Q: What are the two sequences?

A: The target, a Streptococcus methyl-accepting chemotaxis protein or part of one, is: MKIKAFLIGGLASYLAFIAYQNKDKIISNLSEAKETKDQIQLDLNKIKANLALIQSEVEKIQTISDDLAYKLRVFNKETQPKINQIKERMEKYQ

The starting 76-residue minibinder is: GIEEILAKLTQMEAALERILKRLKQILDDIQSIEKRLPPHMRKAKKKARKAIRETRKAIRVTKFLIRIVRELKRAL

This is the structural model for those sequences.
Amino acid sequence: MKIKAFLIGGLASYLAFIAYQNKDKIISNLSEAKETKDQIQLDLNKIKANLALIQSEVEKIQTISDDLAYKLRVFNKETQPKINQIKERMEKYQ
Amino acid sequence: GIEEILAKLTQMEAALERILKRLKQILDDIQSIEKRLPPHMRKAKKKARKAIRETRKAIRVTKFLIRIVRELKRAL
Repeated sequence: MKIKAFLIGGLASYLAFIAYQNKDKIISNLSEAKETKDQIQLDLNKIKANLALIQSEVEKIQTISDDLAYKLRVFNKETQPKINQIKERMEKYQ
Repeated sequence: GIEEILAKLTQMEAALERILKRLKQILDDIQSIEKRLPPHMRKAKKKARKAIRETRKAIRVTKFLIRIVRELKRAL
């Protein structure tokens, strides 16, 4: 029994040592994975912020486009009567 | 009149240039994500590469719109 107990105790110590070595390796690998995940999340947050800024600029462009369309309609309304008035005067003198 | 229209076109050009800047930053960030994704995450990497292509297309369209606005300003 002494020889078998000594071998069992040696094997148990060796297995405990291997488990602790694997534990340290597993913790190190999880820290690397967490850092990678954190970096990806930072990049995703930057993308979301830049998309919100783009949406804001698109809204400004839409407002500018509406204002330009209005200004062109007003310009056309103010110009057309003057053109017609000139045409009527020219026809009258023919 | 024309001065007011030119001012609005200048504002539109500036907004488009800010959009272009943000799109280039988004492209860099998506490329960073694609590089960091593990090779076995095939669906995620494929989606990132598609987003890269779409962002490059948006950049090309934005550059074209800036050119159009500049040509409109020159014609006035």

Q: Where do they meet?

A: The binder's first helix lies along a helical stretch of the target, where isoleucines and leucines form a hydrophobic stripe bordered by polar residues such as D43, N50, E57 and D67. All structures and binding outcomes here are predictions, with no experiments behind them.

Q: Would you expect the binder swaps I5K and I33L to destabilise the complex?

A: No, predicted stability stays about the same, though the binder docks differently. Position 5 leaves target L68 for F75 and a salt bridge with E78, while position 33 trades target I40 and L44 for K46 and I47. The starting design remains the running best.

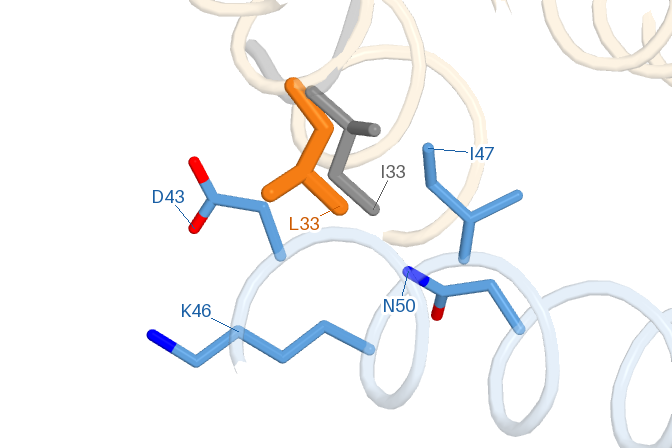
I33L near target D43, K46, I47 and N50, with the old binder overlaid on the new pose (old side chain gray, new orange, target blue). In every panel, a dashed line is a polar contact in that particular model; the text follows the consensus of the predictions, so the two can differ.

Q: Is A15Q with I30G favourable or unfavourable for binding?

A: Strongly unfavourable, as modelled. The binder repositions, with Q15 meeting target I64 instead of I61. Glycine gives up the contact with target I47 and may also loosen the helix.

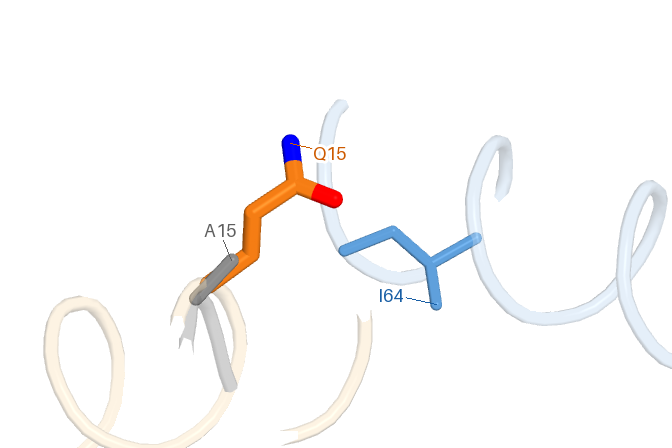
A15Q beside target I64.

Q: True or false: compared with the running best, L16M with I30L changes binding very little.

A: False; predicted binding improves, and this mutant becomes the running best. Position 16 still meets target I61, and position 30 target I47. The side chains may fit better, but the unchanged partners don't reveal which swap helps.

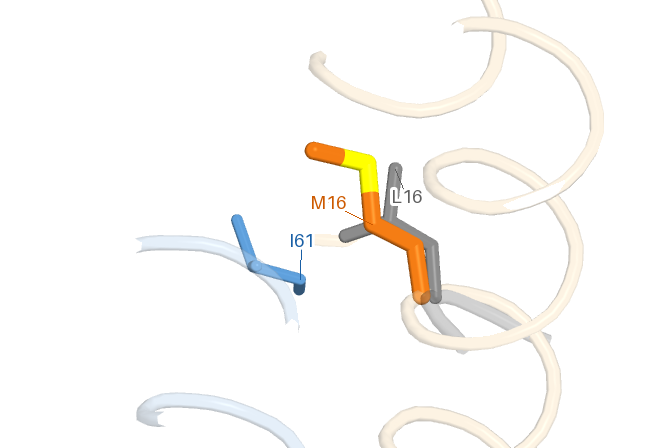
L16M beside target I61.

Q: If the binder carried Q11V and I19W, would binding get stronger?

A: No, it is expected to weaken sharply. Position 11 only grazes target I64 either way. I19 lay against target I54 and E57; tryptophan keeps E57 and reaches I8, V58 and I61, but loses I54. Its bulk may explain why the binder shifts and M16 leaves target I61.

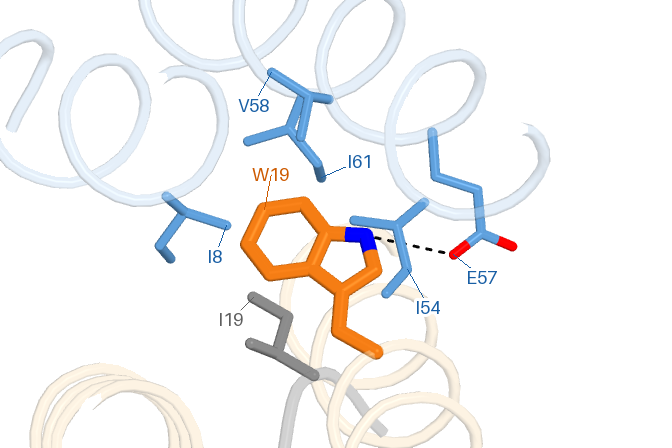
I19W among target I8, I54, E57, V58 and I61.

Q: What is the expected affinity change for I19K, R36N and L37F?

A: A large decrease. Positions 36 and 37 leave target I40 for the distant L72 region, and K19 hydrogen-bonds to target Q55. A charge facing the hydrophobic stripe plausibly encourages this rearrangement.

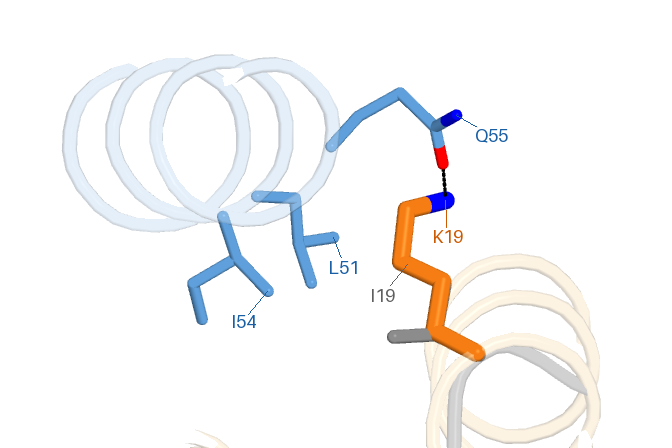
I19K near target L51, I54 and Q55.

Q: Would you expect I5K, K8E and R18F to destabilise the complex?

A: Yes, it is likely destabilised. Position 5 loses target L68, and position 18 its salt bridge with target E57. E8 pairs with target K71, but puts a negative charge near target D67, which K8 attracted.

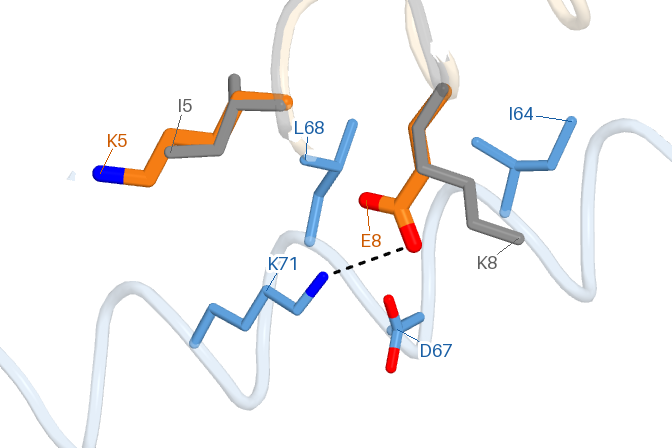
K8E and I5K near target I64, D67, L68 and K71.

Q: Are I26V, I33Y and R36D together favourable or unfavourable?

A: Very unfavourable in the prediction, and the binder shifts. The shorter V26 loses target I47 and L51, while Y33 keeps target I40 and L44 but loses D43. D36 gives up target Q39 and I40 and probably repels D43.

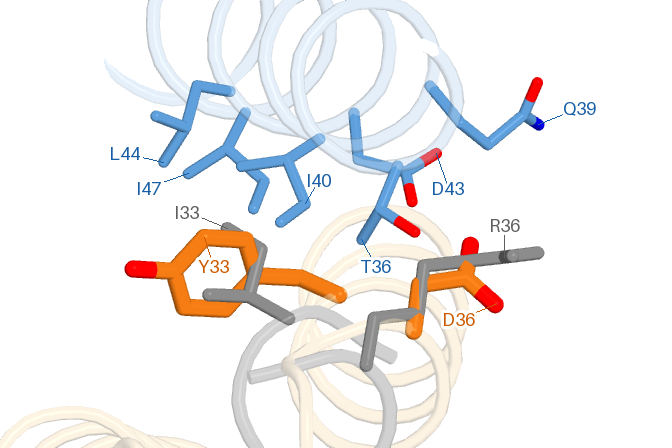
I33Y and R36D near target T36, Q39, I40, D43, L44 and I47.

Q: True or false: M12I, I19V and R36S change binding very little.

A: False; predicted binding deteriorates. M12 spanned target I61, I64 and S65, whereas isoleucine reaches only I64. V19 keeps its partners, and S36 loses target Q39. Shorter side chains seem to cover the surface less well.

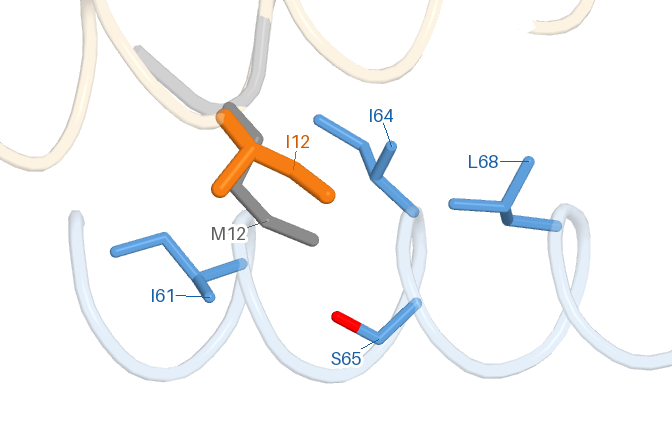
M12I near target I61, I64, S65 and L68.

Q: Would A15Y with M16R make binding stronger?

A: No, modelled binding stays about the same, so neither is kept. Y15 extends beyond target I61 to E57, K60 and I64, and R16 still touches I61, perhaps through its hydrocarbon stem. Binder R22 takes over the salt bridge to target E57 from R18.

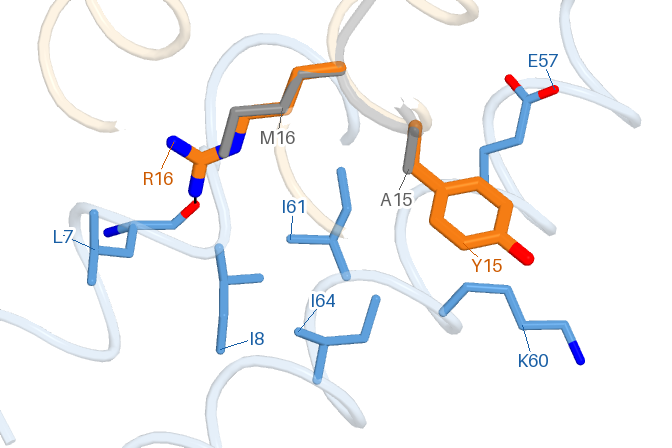
A15Y and M16R near target L7, I8, E57, K60, I61 and I64.

Q: What is the expected affinity change for M12W, M16E and I19F?

A: A steep drop. W12 trades target I61 and S65 for L68, F19 loses target E57 while gaining K4 and V58, and E16 pairs with target K4. Binder R22 and Q25 lose target N50, so the rings may disturb the fit further along the helix.

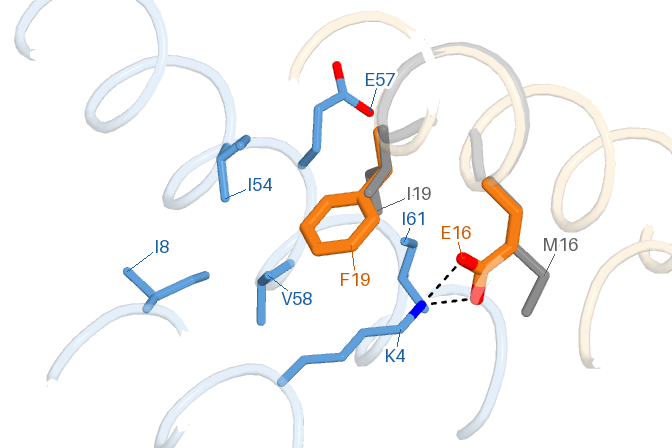
I19F and M16E near target K4, I8, I54, E57, V58 and I61.

Q: Would you expect A15I, L23G and L37K to destabilise the complex?

A: Yes, it is likely less stable. I15 adds target E57 and K60, but glycine all but abandons target I54, and K37 leaves target I40 to hydrogen-bond with the target's N29 backbone. The binder shifts, and its M12 loses target I61.

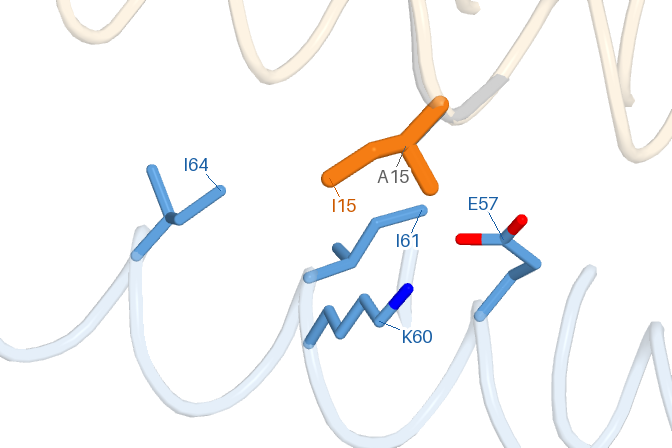
A15I near target E57, K60, I61 and I64.

Q: Is A15Y with D29M favourable or unfavourable?

A: Unfavourable, by prediction. Y15 again broadens its reach, and M29 keeps target K46 and I47 while removing a charge clash with D43. Both look helpful, so the local contacts don't explain the decline, although binder R22 and Q25 do lose target N50.

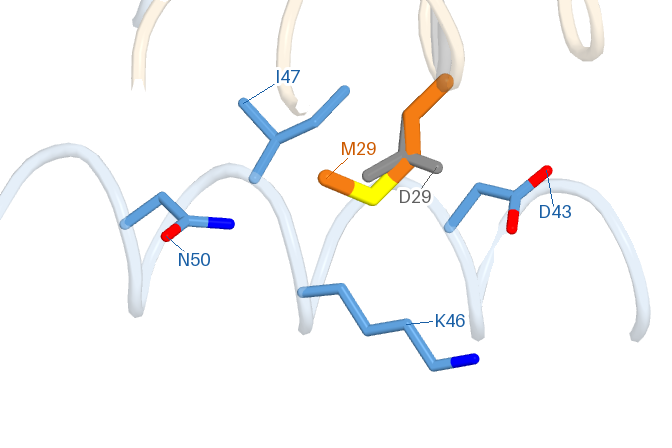
D29M near target D43, K46, I47 and N50.

Q: True or false: I5V, K8I and L30I change binding very little.

A: False; computed binding worsens, and the binder shifts. V5 keeps target L68, but I8 cannot form the salt bridge with target D67, and I30 only brushes target I47. Either loss could contribute.

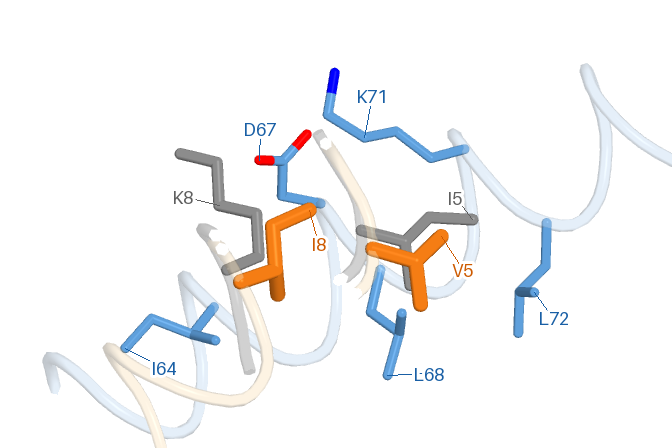
K8I and I5V near target I64, D67, L68, K71 and L72.

Q: If the binder carried Q25L and D29G, would binding get stronger?

A: No, it is predicted to stay level, leaving the running best in place. L25 rests against target N50 instead of hydrogen-bonding to it. G29 loses most contact with target K46 and I47, perhaps offset by relief from the repulsion with D43.

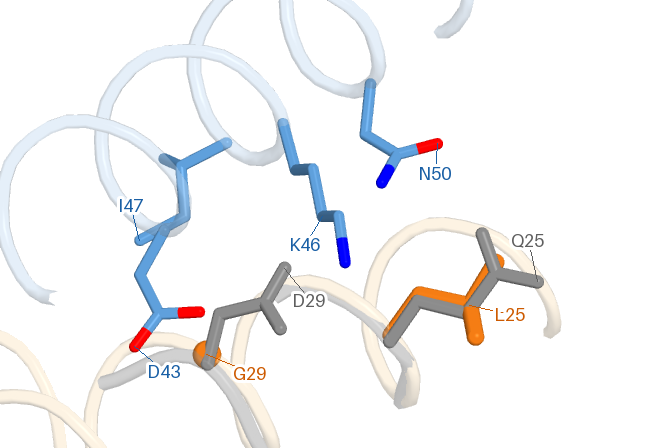
D29G and Q25L near target D43, K46, I47 and N50.

Q: What is the expected affinity change for R22Y, L30Y and A44Q?

A: An increase, making this mutant the running best. Y22 covers target N50, L53 and I54 as arginine did, and Y30 stays on target I47. Position 44, in the second helix, has no lasting target contact either way. The rings may cover hydrophobic surface better, but no swap can be credited alone.

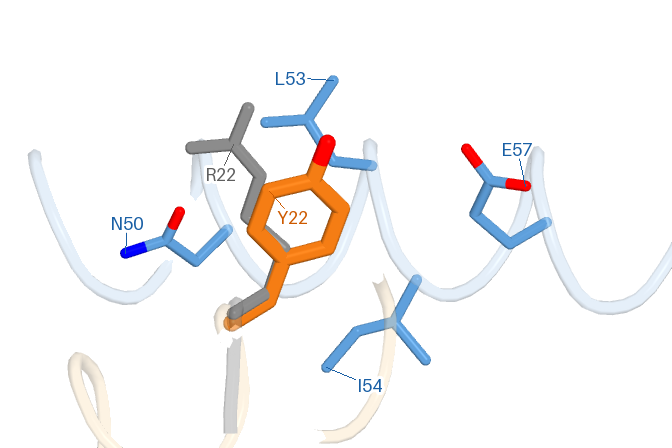
R22Y near target N50, L53, I54 and E57.

Q: Would you expect I26F with D29R to destabilise the complex?

A: Yes, severely in the model. I26 nestled among target I47, N50 and L51, and D29 touched target K46 and I47. The binder shifts, and neither replacement holds any contact. Phenylalanine may be too bulky, and arginine may repel target K46.

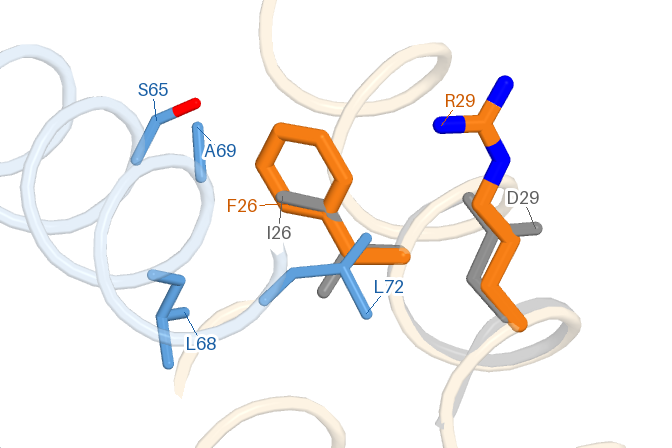
I26F and D29R with target S65, L68, A69 and L72.

Q: Is L23H with L72A favourable or unfavourable?

A: Neither; it looks neutral in the prediction and is not kept. Histidine preserves leucine's contact with target I54, and binder position 72 lies outside the interface.

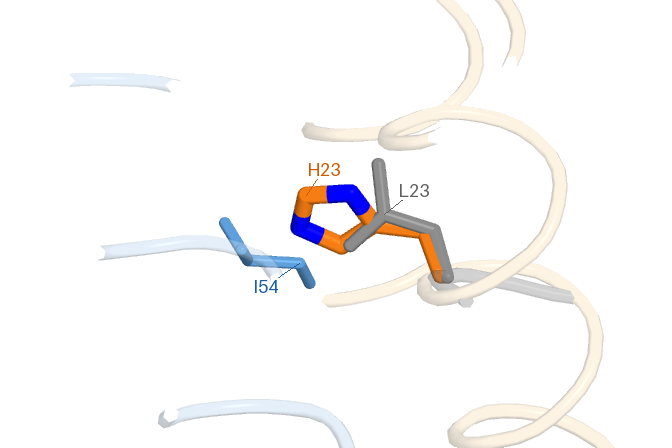
L23H beside target I54.

Q: Which design is best overall?

A: The one carrying L16M, R22Y, I30Y and A44Q relative to the start, with a confidently predicted interface: GIEEILAKLTQMEAAMERILKYLKQILDDYQSIEKRLPPHMRKQKKKARKAIRETRKAIRVTKFLIRIVRELKRAL

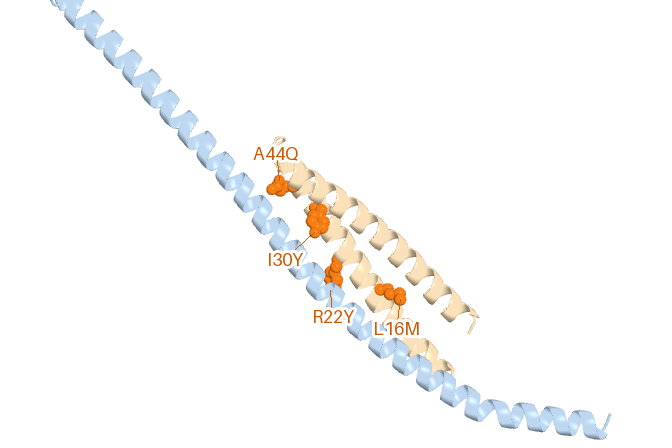
The final complex, with the target pale blue, the binder pale orange and changed side chains as orange spheres.

Q: What does this target want from a binder?

A: The predictions favour a helix with hydrophobic side chains fitted to the target's stripe: binder I5 on L68, M12 and M16 on I61, I19 and L23 on I54, I26 on I47 and L51, and I33 and L37 on I40. At the border, they favour a positive residue at binder position 8 facing target D67. Tyrosines fit at binder positions 22 and 30, while 16, 23 and 25 tolerate some variety.

Since swaps always come in groups, the cautions are inferences. Avoid large rings at binder positions 12, 19 and 26, lysine at 19, glycine at 23 or 30, and acids at 8 or 36. Extra contacts, like those of Y15, do not by themselves improve predicted binding.